# Reading a nanobody interface on an IS110-family transposase, edit by edit

The target is a Transposase IS116/IS110/IS902 family protein from Paenibacillus, and the sequence used here may be only one domain of it. Transposases of this kind move insertion sequences from one DNA site to another.

The target chain: MANRETVTKRLNSAVNQIHRWVDIVFPELRQVFKILTCTSSIATLRLFPLPSDISQLNTEQVLAGWKQYVKRHAGVKRAELLITLAKSSVGTTQALHAYKLHLGQLLEEYDLASVSLNRLSMS

The binder is a nanobody, a single antibody domain that usually grips its target through three loops, CDR1, CDR2 and CDR3.

The starting design: QVQLVESGGGLVQPRGSLRLSCAASGFTSDIFLMSWYRQAPGKEREMVSTIVMSNGNTNYSDSVKGRFTISRDNAKNTVYLHMNSLKPEDTAVYYCNAPLDYRNPWGQGTQVTVSS

Predicted starting complex, target first:
Amino acid sequence: MANRETVTKRLNSAVNQIHRWVDIVFPELRQVFKILTCTSSIATLRLFPLPSDISQLNTEQVLAGWKQYVKRHAGVKRAELLITLAKSSVGTTQALHAYKLHLGQLLEEYDLASVSLNRLSMS
Amino acid sequence: QVQLVESGGGLVQPRGSLRLSCAASGFTSDIFLMSWYRQAPGKEREMVSTIVMSNGNTNYSDSVKGRFTISRDNAKNTVYLHMNSLKPEDTAVYYCNAPLDYRNPWGQGTQVTVSS
Repeated sequence: MANRETVTKRLNSAVNQIHRWVDIVFPELRQVFKILTCTSSIATLRLFPLPSDISQLNTEQVLAGWKQYVKRHAGVKRAELLITLAKSSVGTTQALHAYKLHLGQLLEEYDLASVSLNRLSMS
Repeated sequence: QVQLVESGGGLVQPRGSLRLSCAASGFTSDIFLMSWYRQAPGKEREMVSTIVMSNGNTNYSDSVKGRFTISRDNAKNTVYLHMNSLKPEDTAVYYCNAPLDYRNPWGQGTQVTVSS
């Protein structure tokens, strides 16, 4: 089991890479969520991270996705903003399969580091 | 292995109707969203319709609203596309997909041809 310092470094690395991913693929997500690691933002990244994923959804479908992961999720206005910004996103449209796969890996690293840090806090 | 199999395509006259099916297999967890796409010769693949599998909420492209209906049967892990009032512009290969699955699987598709 890694100590707290090592786990914190892993978490920070995952978070930094998620920020970079967002800036390349869907920079407008920062206009929807000020804190990219808030629960609704993470749910967005798990379910429909690409602007092209979101563009095919309506408001009710976005809310249904958030409800799957978050009890106190973002509301209708936030979902409408997300869809609007996705449709006009300036994020890259190249290599999206590879970016989506990489984000999945980053979210796994994020989850593992978060669980490890929480476990160390509860000892 | 994850697999999507489309069926029900064919040749149909204008204003005719057709029903497409998509059977999903090999998914180990619940599918959140199923979608129909189409690709006409020389054009990019475009979204036609989507459905949230758990609650049946749907979305449609503007070009098919009012003419096409997506539905699902969760017991069979199957989605359908009921196409009415078909036009020559609807001629394409139709694909279903689970677009939010990171594996992003595609089948062979099913050809729909609307004669002029």

Residues are numbered sequentially along each chain shown, not by an antibody scheme. All structures and outcomes below are computed, not measured, so real binding could turn out differently.

The starting design sits on a mostly helical surface of the target. In CDR1, Phe32 rests on Ala64 and Gly65 of the target, and Leu33 covers Leu57. CDR2 supplies much of the polar bonding: Thr50 and Asn57 reach Gln61, Asn57 and Thr58 bond to Asn58, and Asn59 bonds to the backbone of Gln56. Two framework residues, Tyr37 and Met47, also meet Gln56. In CDR3, Leu100 lies against Leu47, Phe48 and Asp53.

Each variant below is made from the working design, meaning the best one so far. Its edits are kept only if it ranks higher.

**Variant 1.** The edit is F32A, in CDR1. It scores far below the working design, which stays as it was. Phe32 covers the target's Ala64 and Gly65, and with alanine there the model finds no placement it trusts. Alanine is probably too small to fill the space the ring occupied.

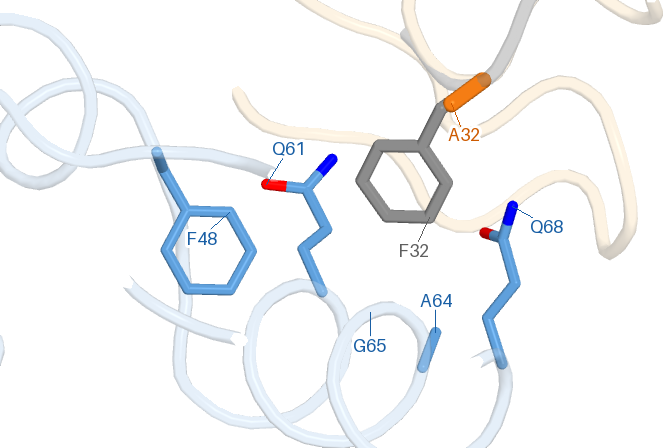
Close-up of F32A laid onto the earlier pose, with the old side chain gray, the new one orange and target residues including Phe48, Ala64 and Gly65 blue. Each close-up shows one of several predicted models, with close polar atoms joined by dashes; the discussion ignores those that don't recur across predictions.

**Variant 2.** T50L changes a CDR2 residue facing the target's Gln56 and Gln61. Predicted affinity decreases by a large margin, and the edit is dropped. Thr50 touches Gln56 and hydrogen-bonds to Gln61, while the leucine version has no reliable pose. Leucine's side chain cannot hydrogen-bond, which likely counts against it beside two glutamines.

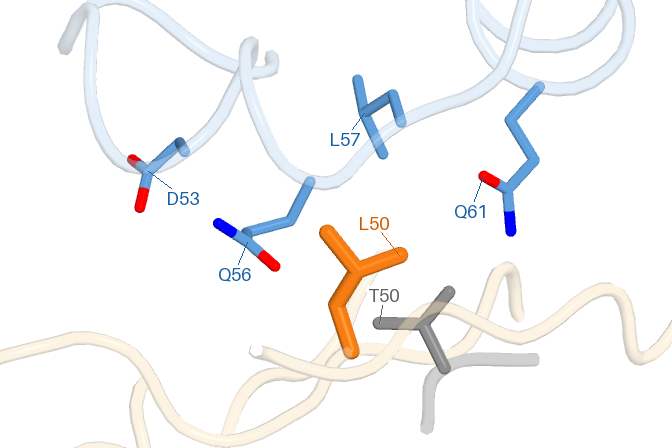
Close-up of T50L near the target's Asp53, Gln56, Leu57 and Gln61.

**Variant 3.** F32Y returns to CDR1 and keeps the aromatic ring while adding a hydroxyl group. It is expected to be a much weaker binder, so phenylalanine stays. The predicted position of the tyrosine variant is too uncertain for its contacts to be read. The added polar group may be poorly tolerated where Phe32 meets Ala64 and Gly65.

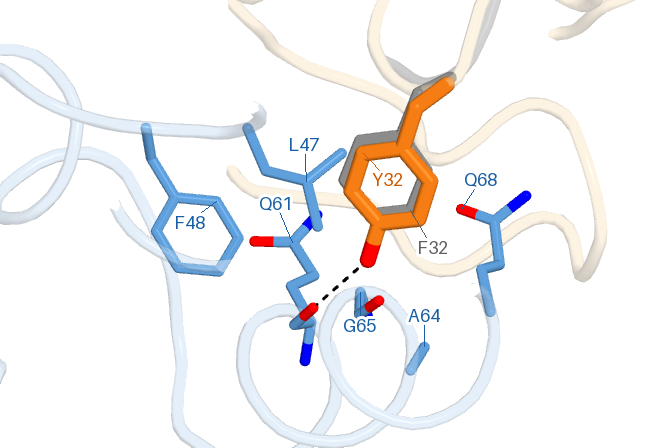
Close-up of F32Y with the target's Leu47, Phe48, Ala64, Gly65 and Gln68.

**Variant 4.** N59R/L100P pairs an edit in CDR2 with one in CDR3. The pair scores far below the working design and is not kept. Asn59 uses its side chain to bond to the backbone of the target's Gln56, and Leu100 rests on Leu47, Phe48 and Asp53. Neither replacement has a dependable pose. Arginine is larger and charged, and proline is more rigid, but the two effects cannot be separated here.

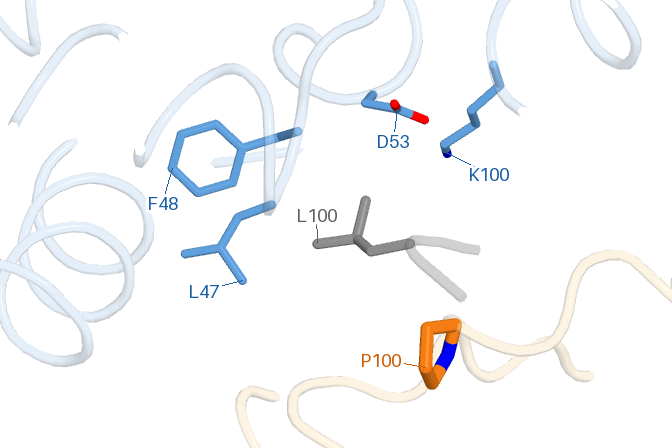
Close-up of L100P, one of this variant's two edits, laid onto the earlier pose beside the target's Leu47, Phe48, Asp53 and Lys100.

**Variant 5.** F32I puts a branched, greasy side chain in place of the CDR1 ring. The edit is expected to hurt binding badly, and the working design is unchanged. Isoleucine is hydrophobic too, yet the model cannot place this variant with confidence against Ala64 and Gly65. The missing aromatic ring is a reasonable suspect.

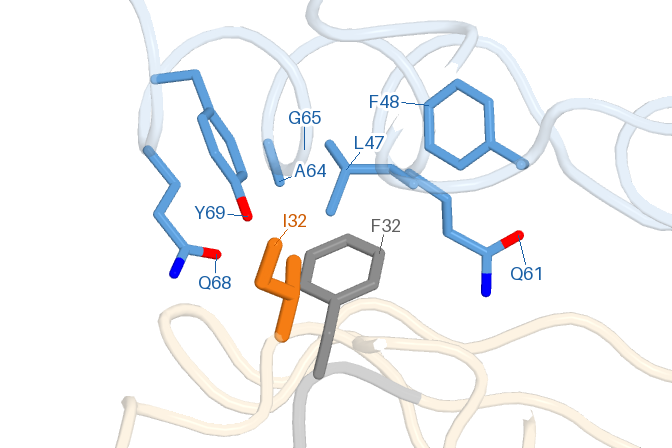
Close-up of F32I with the target's Leu47, Phe48, Ala64, Gly65 and Tyr69.

**Variant 6.** T50H gives the CDR2 position a larger side chain that can still hydrogen-bond. It scores below the working design, a clear loss though not among the largest, and threonine remains. Thr50's contacts with the target's Gln56 and Gln61 have no trustworthy counterpart in the histidine model. Since histidine is polar, its extra bulk may be the difficulty.

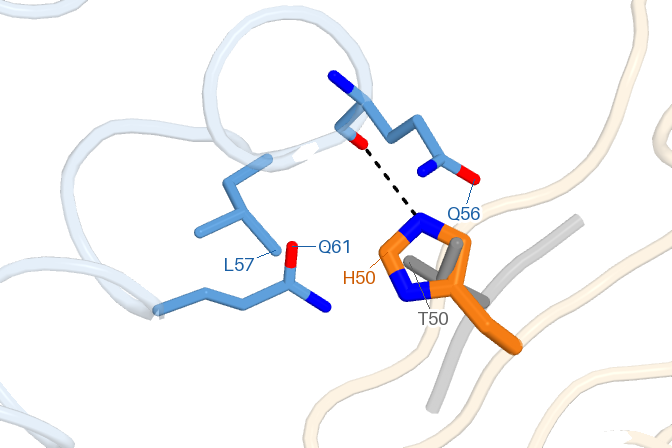
Close-up of T50H beside the target's Gln56, Leu57 and Gln61.

**Variant 7.** S35K places a long, positively charged side chain at the inner end of CDR1. Predicted affinity is essentially unchanged, so the edit is not adopted. Ser35 only grazes the target's Gln56, whereas Lys35 forms a salt bridge with Asp53 and a hydrogen bond to Gln56. On contacts alone this looks like a gain. One possible offset is the cost of pulling a charged group out of water.

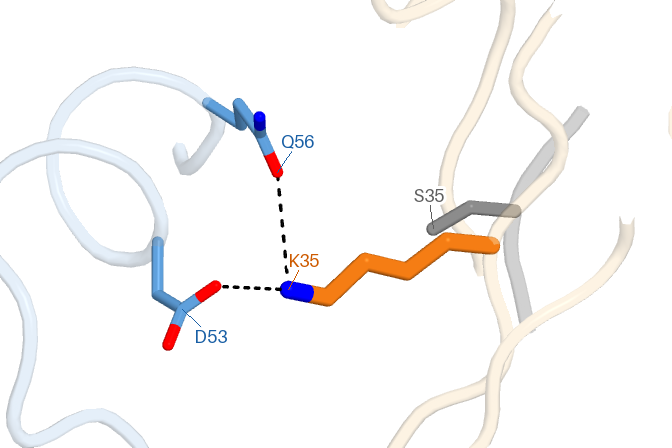
Close-up of S35K with the target's Asp53 and Gln56.

**Variant 8.** L33I swaps one CDR1 hydrophobic residue for another of the same size but different shape. It is expected to be a weaker binder, and leucine is retained. Leu33 sits firmly on the target's Leu57, while Ile33 makes only slight contact with it. The change in branching probably spoils the fit, since greasiness is nearly the same.

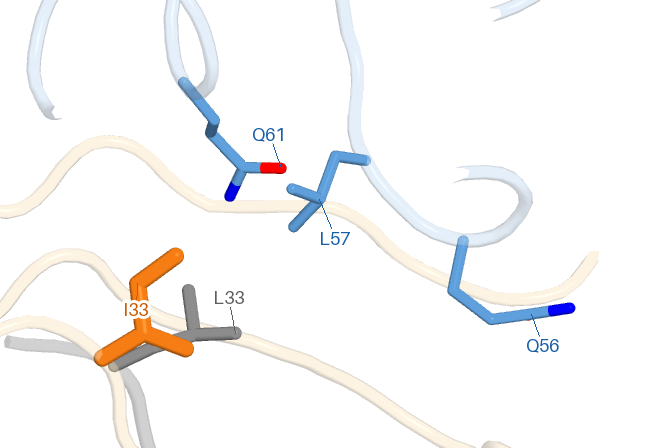
Close-up of L33I with the target's Gln56, Leu57 and Gln61.

**Variant 9.** F32V offers a smaller branched side chain at the Phe32 position. It scores far below the working design, which carries on unaltered. Phe32's contacts with the target's Ala64 and Gly65 cannot be traced in the valine variant, because its modelled placement is unreliable. Valine is hydrophobic but lacks both the size and the ring of phenylalanine, which may explain the drop.

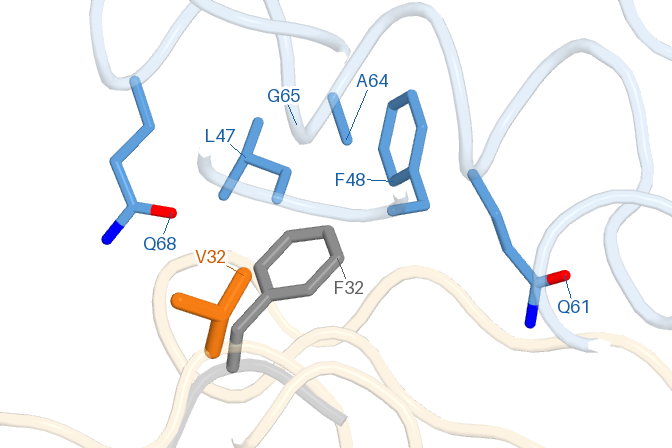
Close-up of F32V with the target's Leu47, Phe48, Ala64, Gly65 and Gln68.

**Variant 10.** N104S alters a CDR3 residue with no steady contact with the target. Predicted affinity increases, and Ser104 joins the working design. Serine makes no steady contact either. The one gain is nearby, where the binder's Tyr102 now rests on the target's Leu101. That is thin evidence, and the contacts do not really explain the improvement.

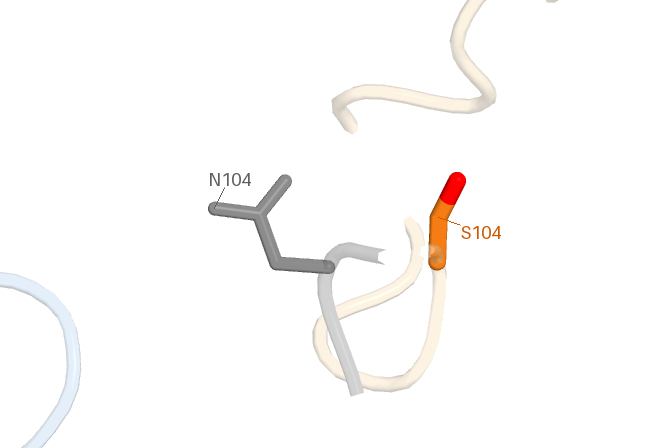
Close-up of N104S, where no target residue lies close enough to be drawn.

**Variant 11.** D30S/P99R joins a CDR1 edit to a CDR3 edit. It scores far above the working design, and both edits are carried forward. Pro99 offers only a backbone hydrogen bond to the target's Lys100. Arg99 packs on Leu47, Phe48 and Asp53, bonds to the backbone of Leu47 and forms a salt bridge with Asp53, despite lying near the like-charged Lys100. Ser30 merely grazes Gln68. Elsewhere, Asp101 gains a salt bridge with Arg46 and Val52 reaches Ala64, while Leu33 loses Leu57 and Leu100 loses Phe48 and Asp53. The new charge pairing probably helps, but the two edits were never tested apart.

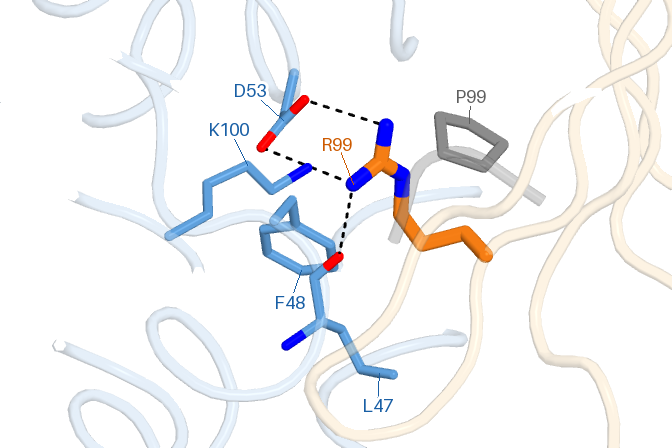
Close-up of P99R, one of this variant's two edits, with the old binder laid onto the new pose near the target's Leu47, Phe48, Asp53 and Lys100.

**Variant 12.** F32H/Y102W changes one ring in CDR1 and another in CDR3. The pair is expected to be a weaker binder and is set aside. His32 keeps Phe32's present contacts with the target's Leu47, Phe48, Ala64 and Gly65, and adds a hydrogen bond to Gln68. Trp102 keeps the backbone pairing with Arg46 but gives up Tyr102's hydrogen bonds to Arg46 and Asp111 and its packing on Leu107 and Glu108, turning to Pro49, Lys100 and Leu101 instead. Asp101 also loses its salt bridge with Arg46. That lost charge pair is a plausible cause, though neither edit can be blamed alone.

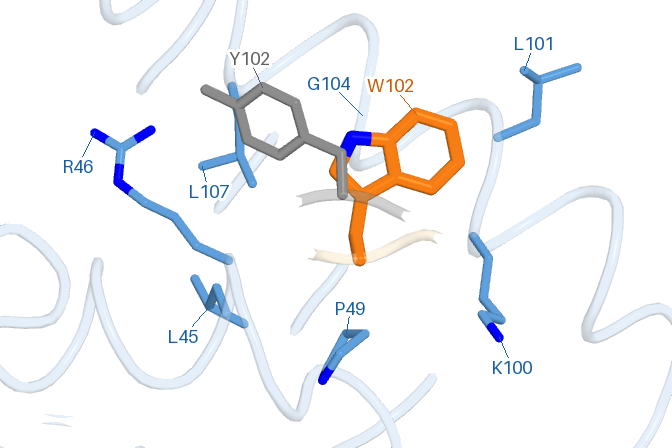
Close-up of Y102W, one of this variant's two edits, with the target's Arg46, Pro49, Lys100, Leu101 and Leu107.

**Variant 13.** N55P puts a proline in CDR2, at a position that only brushes the target's Ala64. It scores below the working design, so asparagine stays. Pro55 touches Ala64 just as lightly. The losses are elsewhere: Phe32 leaves Ala64, Asn57 loses its hydrogen bond to Asn58, and Asp101 no longer packs on Arg46. Proline's rigidity may disturb how the loop settles.

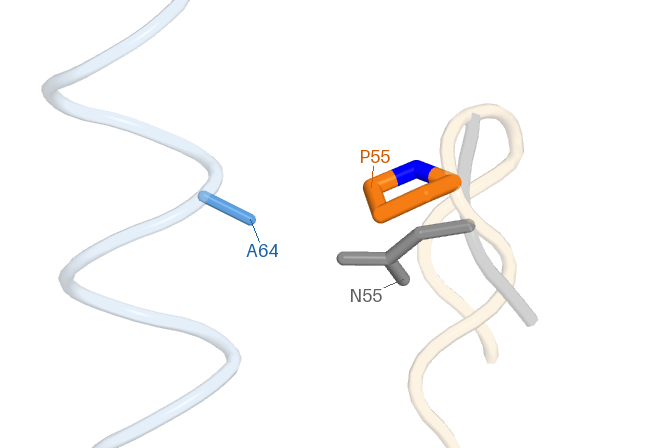
Close-up of N55P beside the target's Ala64.

**Variant 14.** V52Q/N59L changes two CDR2 residues, making one polar and the other greasy. Predicted affinity decreases greatly, and neither edit is kept. Val52 lies on the target's Gln61 and Ala64, and Asn59's side chain bonds to the backbone of Gln56. No believable pose emerges for the double variant. Leucine cannot replace Asn59's hydrogen bond and glutamine is less suited to Ala64, but the share of each is unknown.

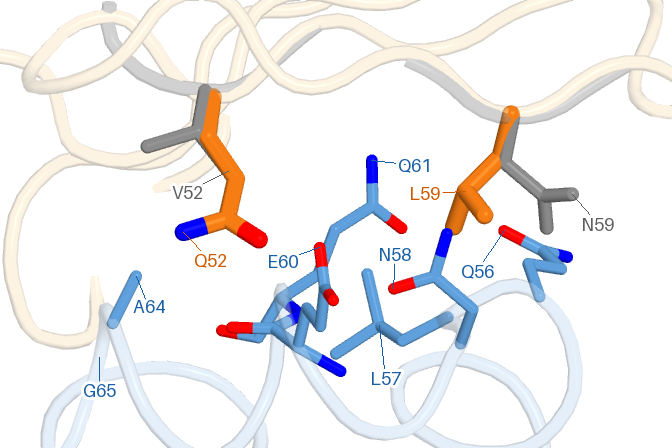
Close-up of N59L and V52Q laid onto the earlier pose, with the target's Gln56, Asn58, Gln61 and Ala64.

**Variant 15.** F32M/D101Q pairs a flexible hydrophobic residue in CDR1 with an uncharged one in CDR3. Together they are expected to hurt binding severely, and the working design stands. Phe32 covers the target's Leu47, Phe48, Ala64 and Gly65, while Asp101 forms a salt bridge with Arg46 and a hydrogen bond to Tyr69. The model gives no secure view of either replacement. Glutamine has no charge to pair with Arg46, and methionine has no ring, but their effects remain entangled.

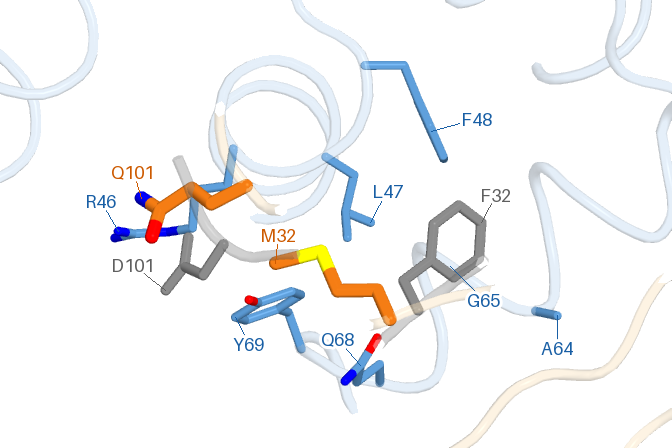
Close-up of F32M and D101Q with the target's Arg46, Leu47, Phe48, Ala64 and Tyr69.

**Variant 16.** Y102M replaces the CDR3 tyrosine with a flexible, greasy side chain. It scores above the working design, and Met102 is carried forward. The backbone pairing with the target's Arg46 survives, as does packing on Arg46 and Leu107. Tyrosine's hydrogen bonds to Arg46 and Asp111 disappear, along with its packing on Gly104 and Glu108, while the binder's Leu33 regains Leu57. Methionine may simply suit the greasy Leu107 well enough to outweigh the lost polar contacts.

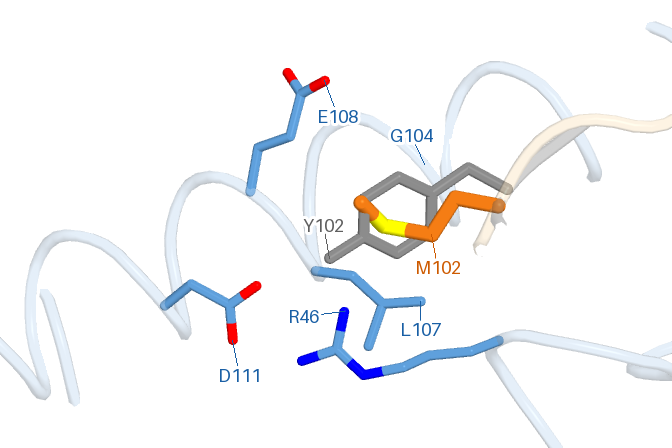
Close-up of Y102M with the target's Arg46, Gly104, Leu107, Glu108 and Asp111.

**Variant 17.** F32V is tried again, now in the improved working design. It is expected to be a weaker binder, and Phe32 stays. This time the pose can be read: Val32 keeps the target's Leu47 and Gln68 but loses Phe48, Ala64 and Gly65. Leu33 and Arg99 move onto Phe48, yet Thr50 loses its bond to Gln61 and Thr58 its backbone bond to Asn58. Valine is probably too small to cover the whole patch.

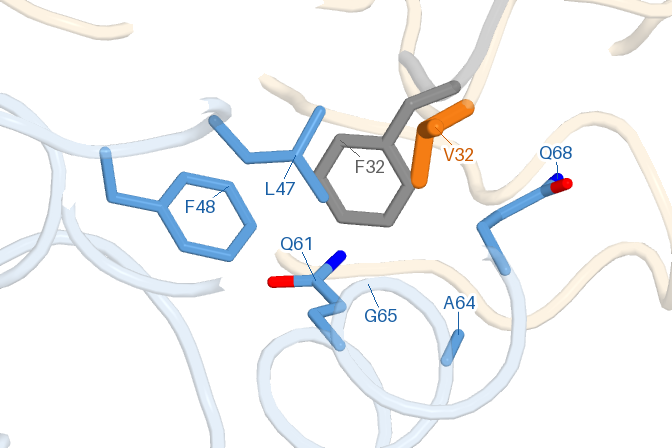
Close-up of F32V in the later working design, with the target's Leu47, Phe48, Ala64, Gly65 and Gln68.

**Variant 18.** T50Q/N57M changes two CDR2 residues that both bond to the target's Gln61. The pair scores far below the working design and is rejected. Gln50 makes only light contact with Gln56, Leu57 and Gln61, without Thr50's hydrogen bond. Met57 packs on Glu60 and Gln61 but loses Asn57's hydrogen bonds to Asn58 and Gln61, and Thr58 loses its own bond to Asn58. Met102's new contact with Glu108 does not make up for this. Fewer polar bonds likely explain the fall, with the blame shared between the edits.

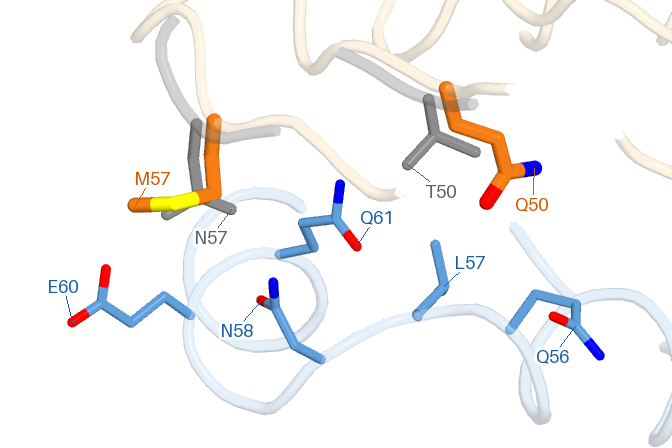
Close-up of N57M and T50Q with the target's Gln56, Asn58, Glu60 and Gln61.

**Variant 19.** N55T puts a small, branched polar residue at the CDR2 position beside the target's Ala64. Predicted affinity is about the same, so asparagine is left in place. Both side chains touch Ala64 only faintly, which fits an edit that changes little.

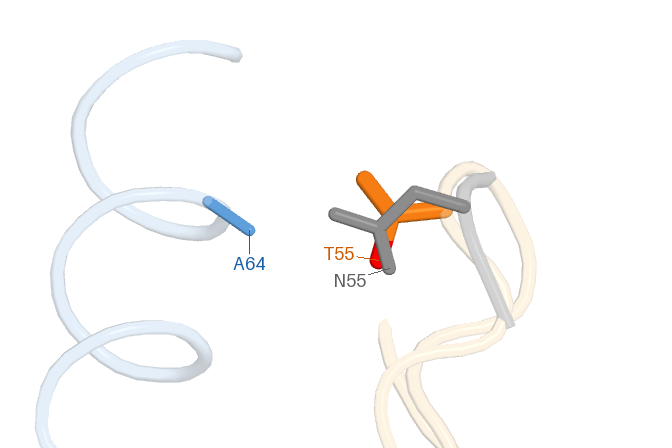
Close-up of N55T beside the target's Ala64.

The best design overall is therefore the one from variant 16, which carries D30S, P99R, Y102M and N104S. It scores far above the starting design, and its modelled interface is a confident one.

The final design: QVQLVESGGGLVQPRGSLRLSCAASGFTSSIFLMSWYRQAPGKEREMVSTIVMSNGNTNYSDSVKGRFTISRDNAKNTVYLHMNSLKPEDTAVYYCNARLDMRSPWGQGTQVTVSS

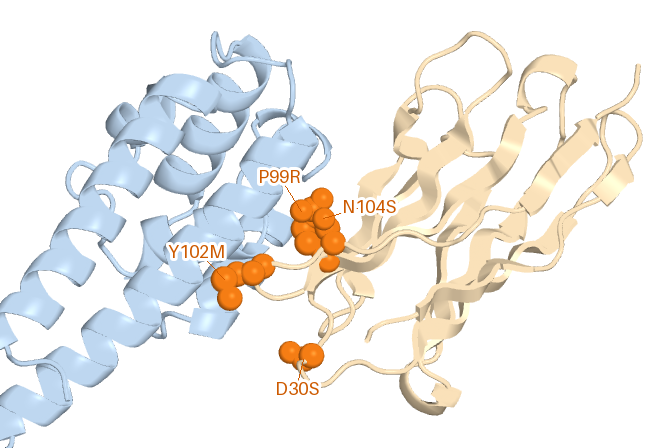
The whole final complex, with the target pale blue, the binder pale orange and the side chains that differ from the start shown as orange spheres.

**What this target wants from a binder**

The predictions favor a greasy aromatic anchor in CDR1. Phenylalanine at position 32 covers the target's Leu47, Phe48, Ala64, Gly65 and Gln68. Alanine, valine, isoleucine and tyrosine all do worse there on their own, and histidine and methionine do worse in company with other edits. Next to it, position 33 favors leucine over isoleucine against Leu57.

CDR2 calls for compact polar residues. Threonine at position 50 is preferred to leucine or histidine, and glutamine also fails there, though alongside N57M. Asparagines at 57 and 59 bond to the target around Gln56, Asn58 and Gln61, and Val52 covers Gln61 and Ala64. Replacements at those three positions were tried only in losing pairs, so their individual worth is less certain. Position 55 accepts threonine but not proline.

In CDR3, the predictions favor charges that match the target's: arginine at 99 facing Asp53, and aspartate at 101 facing Arg46. The first arrived together with D30S, and the second was challenged only alongside F32M, so both lessons keep some doubt. Methionine at 102 is favored over tyrosine near Leu107. Serine at 104 is favored over asparagine; it hydrogen-bonds to Lys100 in the final model, but made no steady contact when first introduced.

What the predictions advise against is shrinking the Phe32 anchor or making it polar, trading CDR2's hydrogen bonds for grease, and stiffening that loop with proline. They also advise against counting contacts too eagerly: S35K adds a salt bridge and a hydrogen bond, yet is expected to gain nothing.